# Reshaping a minibinder for a Bacillaceae TRX domain protein

The target was the spermatogenesis-associated protein 20-like TRX domain-containing protein from Bacillaceae.

Target sequence: MQSYLEEDRHSADYNWLVQSKSPYLKKHETNPVNWLEWSNEAFEKARREGKLVFISIGDTTCHLCSVMAHELFEDEEVAKILNKKFVSIKVDREERPDINNIYIRACQINTDYIDCPLSVFLTSEKQPLYVGTYIPKLSRNGITGFIDVITKLYDKYTIG

Starting binder sequence: GMEDLTKDERQYVYEKFKELLEGFGKGDEKKFQKAFNALKEFSKKHNVSAEELRFVFFQIFLQ

Computed backbone of the complex, before any changes:
Amino acid sequence: MQSYLEEDRHSADYNWLVQSKSPYLKKHETNPVNWLEWSNEAFEKARREGKLVFISIGDTTCHLCSVMAHELFEDEEVAKILNKKFVSIKVDREERPDINNIYIRACQINTDYIDCPLSVFLTSEKQPLYVGTYIPKLSRNGITGFIDVITKLYDKYTIG
Amino acid sequence: GMEDLTKDERQYVYEKFKELLEGFGKGDEKKFQKAFNALKEFSKKHNVSAEELRFVFFQIFLQ
């Protein structure tokens, strides 16, 4: 089996979580989303390709993380849009509490406890576009769905 | 609930979330805390959840 060249390990369109040691991250290694772990190279990839950044933060104890993964990240239509328009980063908050703590502050308006998962949308320069928690796949009942979010966010930011 | 918010109240929520995200992104702790506290007080006064406030922001931001 030919090993990958080091200069190409973040340029290929595939799910990099197959290499992870995190039990949480490995649960997502078969998702059609081309997940990366948090790294400077992930943000450099987004800059080079003219893409935004989507970050999903969770752990194995989070029920809504599982719901969101089954609804969104196992879905081929969602993955196709994410892979085309975003660099997608998956973060295990047990391994990276520093990253979780950065973004949870923007979500903790009315209580001390943390809703999980965190859904973070950034520019390639890490400028926050939106920070929230669970987002359903489709818009309904006045709630904006994930497909509308990722489609309209990309259009709004890259067109202007 | 958020169904009872006026147009001006929805615009206020949008502007405070913008200020919150801008302060957060630039490391401006005063701006972040001021906007955060304004949203927290708004949430309490109008009996709307943080999730409902974020939906209001998001609907306006994406228009």
């Amino acid at each position: 089996m030919q090993s990958y060249l080091e200069e190409d390990r973040h340029s290929a369109d595939y799910n990099w979580l197959v290499q992870s040691k995190s039990p949480y991250l490995k649960k997502h290694e078969t998702n059609p989303v081309n997940w990366l772990e948090w790294s400077n190279e992930a943000f450099e990839k987004a800059r080079r390709e003219g893409k935004l950044v989507f970050i999903s933060i969770g752990d194995t104890t989070c029920h809504l993380c599982s719901v969101m993964a089954h609804e969104l990240f196992e879905d081929e239509e969602v993955a196709k849009i994410l892979n085309k328009k975003f660099v997608s980063i998956k973060v295990d908050r047990e391994e990276r509490p520093d990253i979780n703590n950065i973004y949870i502050r923007a979500c903790q308006i009315n209580t001390d406890y943390i809703d999980c998962p965190l859904s973070v949308f950034l520019t390639s320069e890490k400028q926050p576009l939106y920070v929230g928690t669970y987002i359903p796949k489709l818009s309904r009942n006045g709630i904006t769905g994930f497909i509308d979010v990722i489609t309209k966010l990309y259009d709004k930011y890259t067109i202007g | 609930g958020m169904e009872d918010l006026t147009k001006d109240e929805r615009q206020y929520v949008y502007e405070k979330f913008k200020e919150l995200l801008e302060g957060f992104g630039k490391g401006d702790e005063k701006k972040f805390q001021k906007a955060f506290n304004a949203l927290k007080e708004f949430s309490k006064k109008h009996n709307v959840s943080a999730e409902e406030l974020r939906f209001v922001f998001f609907q306006i931001f994406l228009q």

All structures and outcomes here were predicted by computer rather than measured, and real binding may differ.

## Helices 3 and 1 at the target's strand and the loop before it

Given F to Y at position 57, the binder was predicted to bind the target far better. F57, in helix 3, had rested against the target's Y130. Tyrosine kept that contact and added a hydrogen bond to the backbone of target L129, while the binder's R54 gained one to target T133. The added hydroxyl probably anchored a ring that already fitted beside the strand. This mutant became the baseline.

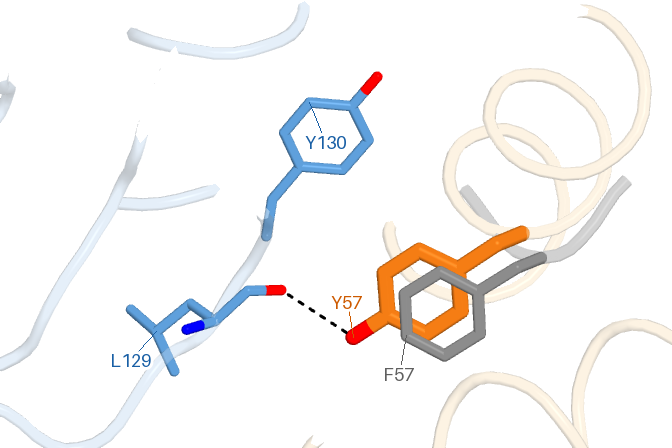
F to Y at position 57, with the old side chain in gray, the new one in orange, and target L129 and Y130 in blue. These views use one predicted model apiece and draw its polar contacts as dashes; the description keeps to bonds found in a majority of the models.

For L to I at position 21, the computed verdict on binding was strongly unfavorable. Both side chains reached from helix 1 to the target's P128, so the contacts did not explain the drop. Isoleucine branches closer to the backbone, which may have suited the helix or the local fit less well. L21 stayed.

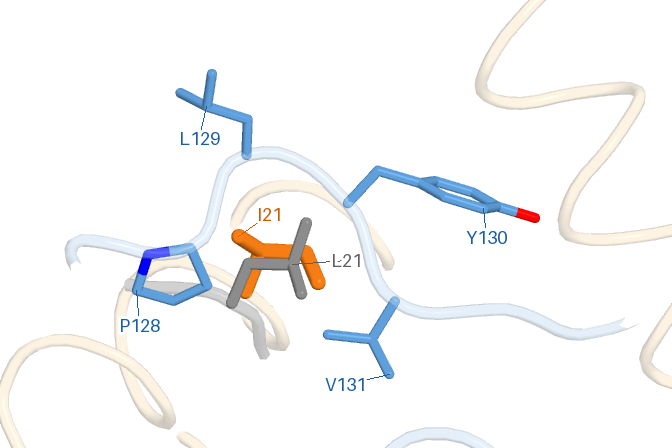
L to I at position 21, beside target P128, L129, Y130 and V131.

## Around the target's helices

All told, the mutant with L to D at position 62 was expected to bind about as well as the baseline. Near the end of helix 3, L62 had lain against target V149, K152 and L153. Aspartate kept only K152, now with a salt bridge. Elsewhere, binder L21 gained contact with target L129 and Y130, and binder F55 with target G142, while binder L20 lost target A106 and binder R54 lost target G132 and T133. The gains and losses apparently balanced, and the substitution was not kept.

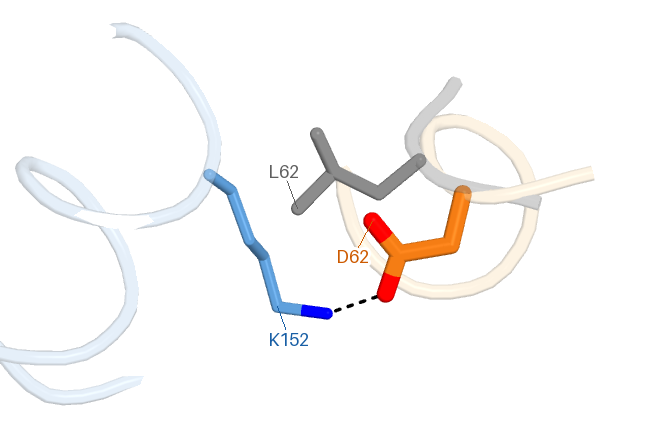
L to D at position 62 near target K152, with the old binder overlaid on the new pose.

The modelled outcome of F to V at position 17 was a greatly destabilized complex. F17, in helix 1, had only grazed target I109 and V131. The valine mutant could not be placed reliably on the target, leaving no new contacts to interpret. The large ring may have supported the binder's own fold in a way that valine could not. The baseline kept F17.

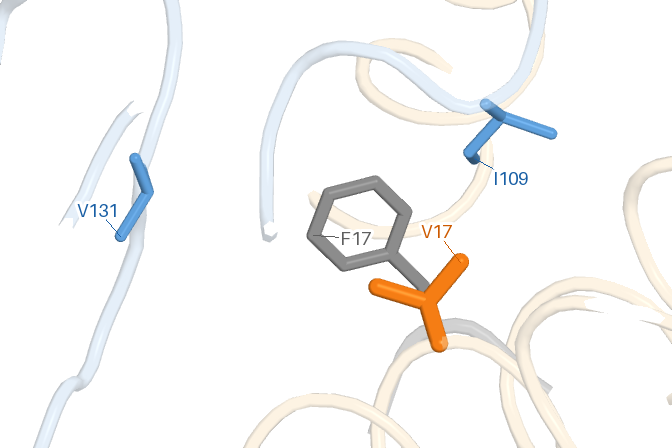
F to V at position 17, with target I109 and V131.

With E to T at position 29, the binder was expected to bind far worse. E29, in helix 2, had formed a salt bridge with the target's R105. Threonine, shorter and uncharged, found no lasting partner on the target, and binder L62 also lost touch with target V149. The missing charge pair was the likeliest cause, and glutamate was retained.

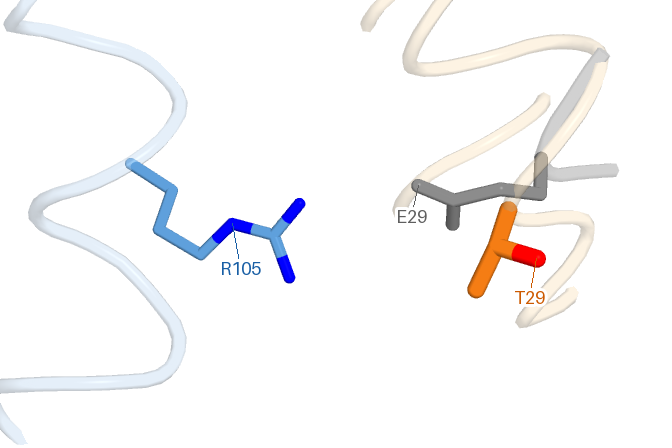
E to T at position 29, alongside target R105.

Looking at F to Q at position 61, the predicted verdict was neutral. In helix 3, F61 had leaned on target L153 and K156, with a hydrogen bond from its backbone to K156. Glutamine preserved that bond and traded the nonpolar contacts for hydrogen bonds to target Y157 and the backbone of target L129. Meanwhile, binder Y57 lost its own bond to L129, and binder F58 reached target I135. Glutamine seemed to replace existing interactions without adding much overall, and F61 remained in the baseline.

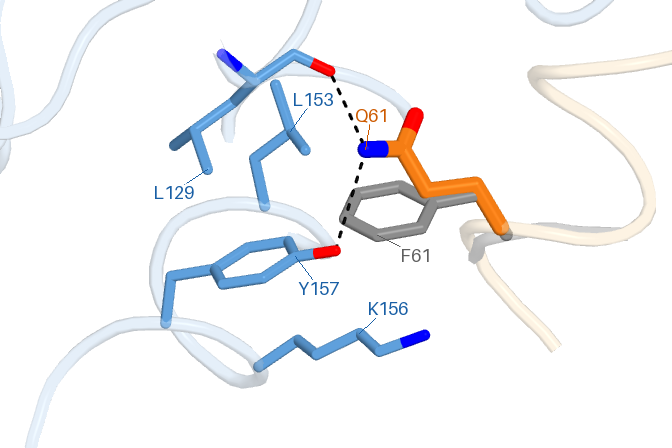
F to Q at position 61, among target L129, L153, K156 and Y157.

## Helix 3 and the loop leading into it

Overall, the mutant carrying S to L at position 49 was predicted to bind more weakly. This loop residue made only glancing contact with target N110, whether it was serine or leucine, so the interface offered no clear explanation. A serine just before a helix often caps it, and leucine may have removed that support. The substitution was dropped.

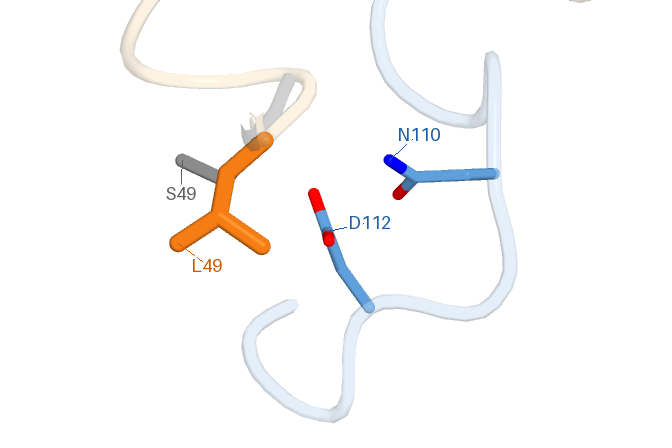
S to L at position 49, near target N110 and D112.

The computed result of R to L at position 54 was a much less stable complex. From helix 3, R54 had stretched along target Y130 and G132 and hydrogen-bonded to target T133. With leucine, no dependable arrangement of the complex emerged. The site plausibly needed arginine's reach or its polar tip, both of which leucine lacks. R54 stayed.

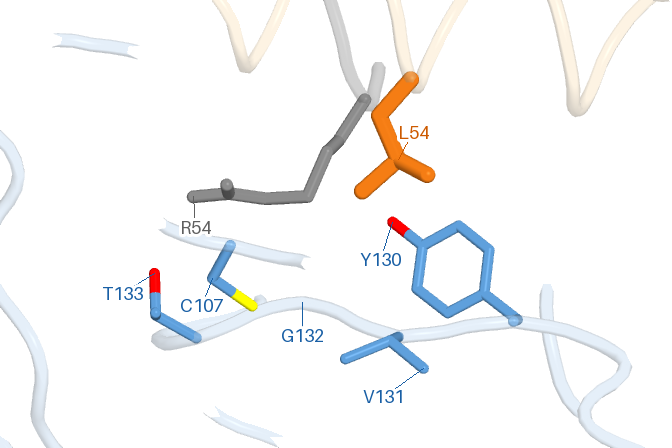
R to L at position 54, with target C107, Y130, V131, G132 and T133.

Once given Y to W at position 57, the binder was predicted to hold the target far less well. Tryptophan still met target Y130, but the hydrogen bond to the backbone of target L129 disappeared. A larger aromatic surface apparently could not stand in for a well-placed hydroxyl, and its bulk may have been awkward too. The baseline kept tyrosine.

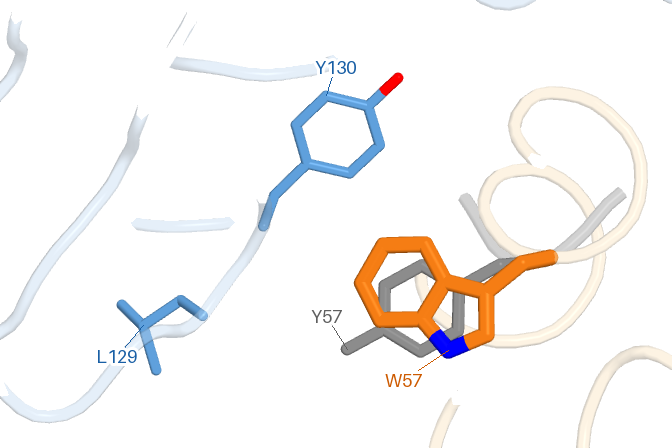
Y to W at position 57, next to target L129 and Y130.

For A to V at position 50, the modelled verdict on binding was unfavorable. At the start of helix 3, A50 had only brushed target C107, I109 and N110. Valine pressed more fully against I109 and N110, but binder S43 lost its hydrogen bond to N110, and binder R54 exchanged its bond to target T133 for one to the backbone of target A106. The extra bulk seemed to disturb its polar neighbors more than it helped, and alanine was retained.

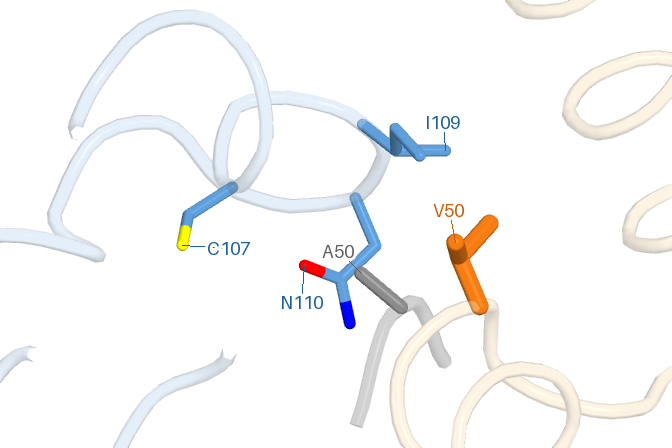
A to V at position 50, beside target C107, I109 and N110.

## Helices 1 and 3 across the target's helix and strand

In sum, the mutant with L to N at position 20 was expected to bind much more weakly. L20, in helix 1, had sat against the target's A106. Asparagine hardly reached it, and binder L62 lost contact with target V149. An alanine side chain offers an amide nothing to hydrogen-bond with, which probably made this a poor place for a polar residue. L20 stayed.

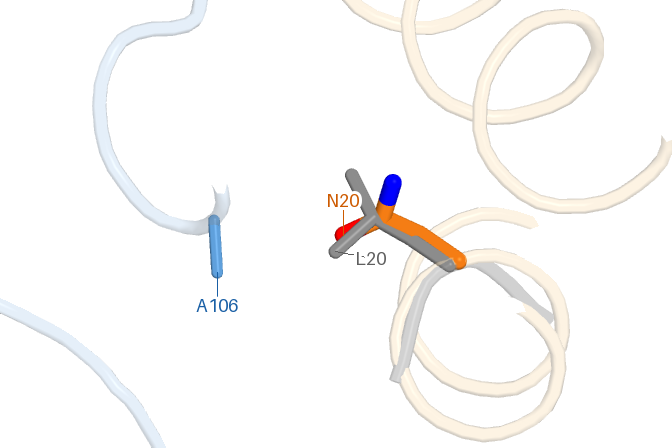
L to N at position 20, with target A106.

The predicted outcome of R to I at position 54 was a severely destabilized complex. Where arginine had engaged target Y130, G132 and T133, the isoleucine mutant gave no trustworthy binding geometry. It echoed the leucine mutant, strengthening the inference that a shorter, purely nonpolar side chain could not do arginine's job. The baseline was unchanged.

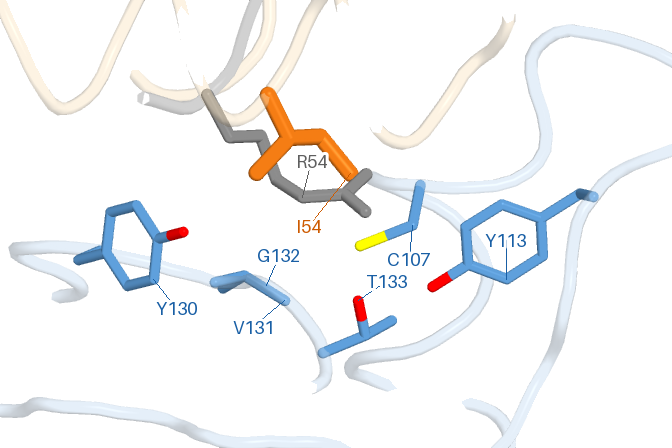
R to I at position 54, among target C107, Y113, Y130, V131, G132 and T133.

Given F to L at position 58, the binder was expected to bind far better. In helix 3, F58 had contacted target F121, Y130 and V149. Leucine kept Y130, let go of the others and met target T144, which binder F55 now reached as well. The smaller side chain may have let the helix settle more comfortably against this target loop while still covering Y130. This mutant, which also carried Y57, became the baseline.

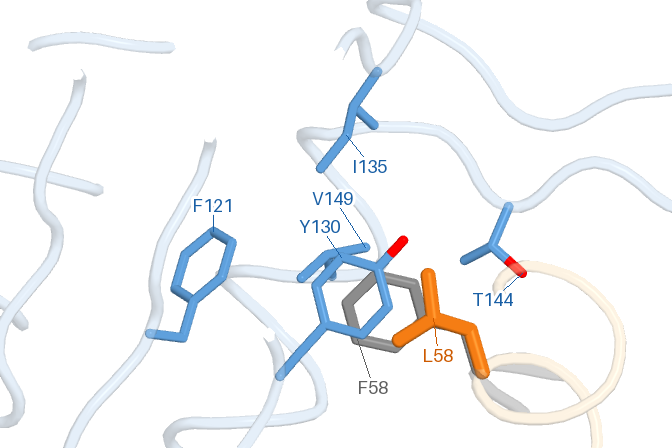
F to L at position 58, with target F121, Y130, I135, T144 and V149.

## Helices 2 and 1 along target I102 to N110

Looking at S to T at position 43, the computed verdict was neutral. Either side chain hydrogen-bonded from helix 2 to target N110, although with threonine the binder's L53 lost contact with target I109. The shared hydroxyl probably did the work, with little net benefit from an added methyl group. Serine was kept.

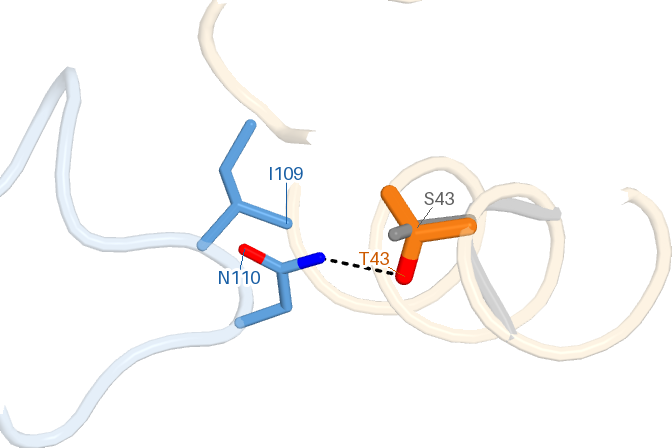
S to T at position 43, near target I109 and N110.

All told, the mutant with F to L at position 24 was predicted to bind more strongly. Leucine sat in helix 1 against the same target residues as phenylalanine had: I102, Y103 and P128. The differences lay elsewhere. The backbone of binder L21 gained a hydrogen bond to target Q127, and binder K44 and A50 settled against target N110 and I109, respectively. Binder M2, F32 and K40 lost their respective contacts with target G142, A106 and I109. A less bulky residue may have allowed the binder to seat itself better on the same patch. The substitution joined the baseline.

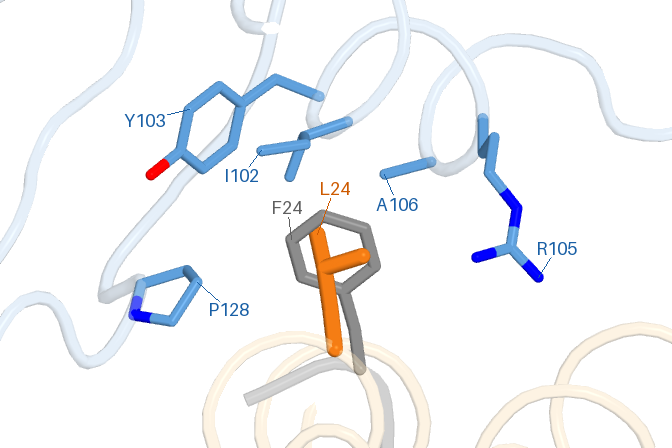
F to L at position 24, beside target I102, Y103, R105, A106 and P128.

## Helix 3 at target L129 and Y130

The modelled outcome of Y to L at position 57 was a less stable complex. Leucine maintained contact with target Y130, but its side chain could not hydrogen-bond to the backbone of target L129. Binder L58 picked up contacts with target T144 and V149, while binder K44 lost target N110 and binder L53 lost target I109. As with phenylalanine and tryptophan, the absent hydroxyl was the simplest explanation. Y57 stayed.

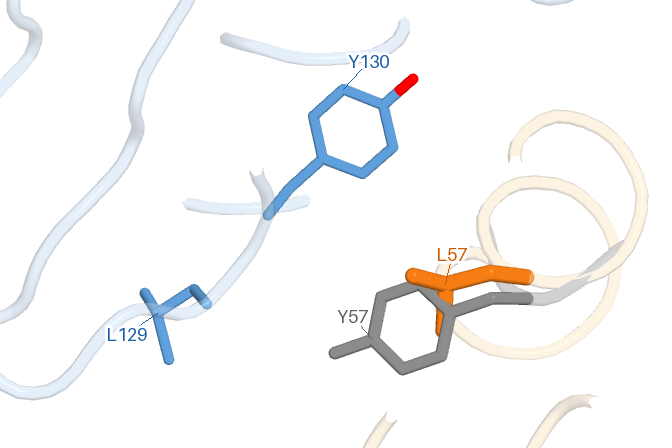
Y to L at position 57, with target L129 and Y130.

## The interface as a whole

The best design combined F to Y at position 57, F to L at position 58 and F to L at position 24. It was predicted to bind far better than the starting binder, and its interface was modelled with confidence.

Final binder sequence: GMEDLTKDERQYVYEKFKELLEGLGKGDEKKFQKAFNALKEFSKKHNVSAEELRFVYLQIFLQ

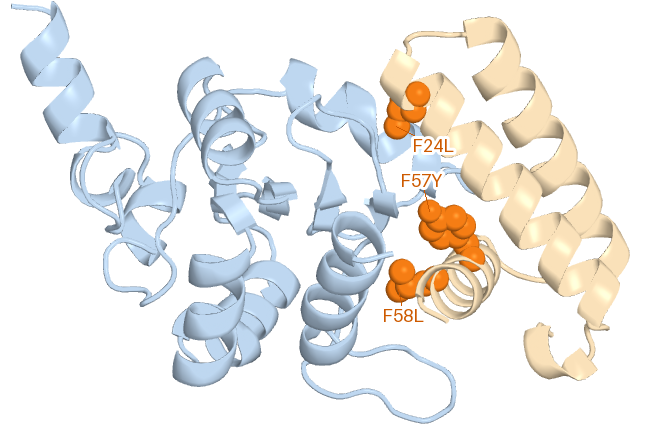
The whole final complex, with the target in pale blue, the binder in pale orange and the side chains that differ from the start as orange spheres.

The predictions favored leucine on several of the target's nonpolar patches: binder L20 on target A106, L21 on target P128 and V131, L24 on target I102, Y103 and P128, and L58 on target Y130. Binder F36, L39 and L53 gathered around target I109, though these positions were never varied.

They also favored well-placed polar groups: a tyrosine at binder position 57 to reach the backbone of target L129, a glutamate at 29 to pair with target R105, and a long arginine at 54 lying along target Y130 and G132. There was more freedom at binder position 43, which accepted threonine, and at 61 and 62, where polar replacements found polar partners at little predicted cost.

The substitutions to avoid, by these predictions, were those that removed the hydroxyl at binder position 57 or the charge at 29, put a shorter nonpolar residue at 54, or placed asparagine at 20, isoleucine at 21 or phenylalanine at 24 or 58. Light contact with the target did not make a position free to change, and the modelled complex fared better when the binder kept its large F17, its polar S49 and its small A50.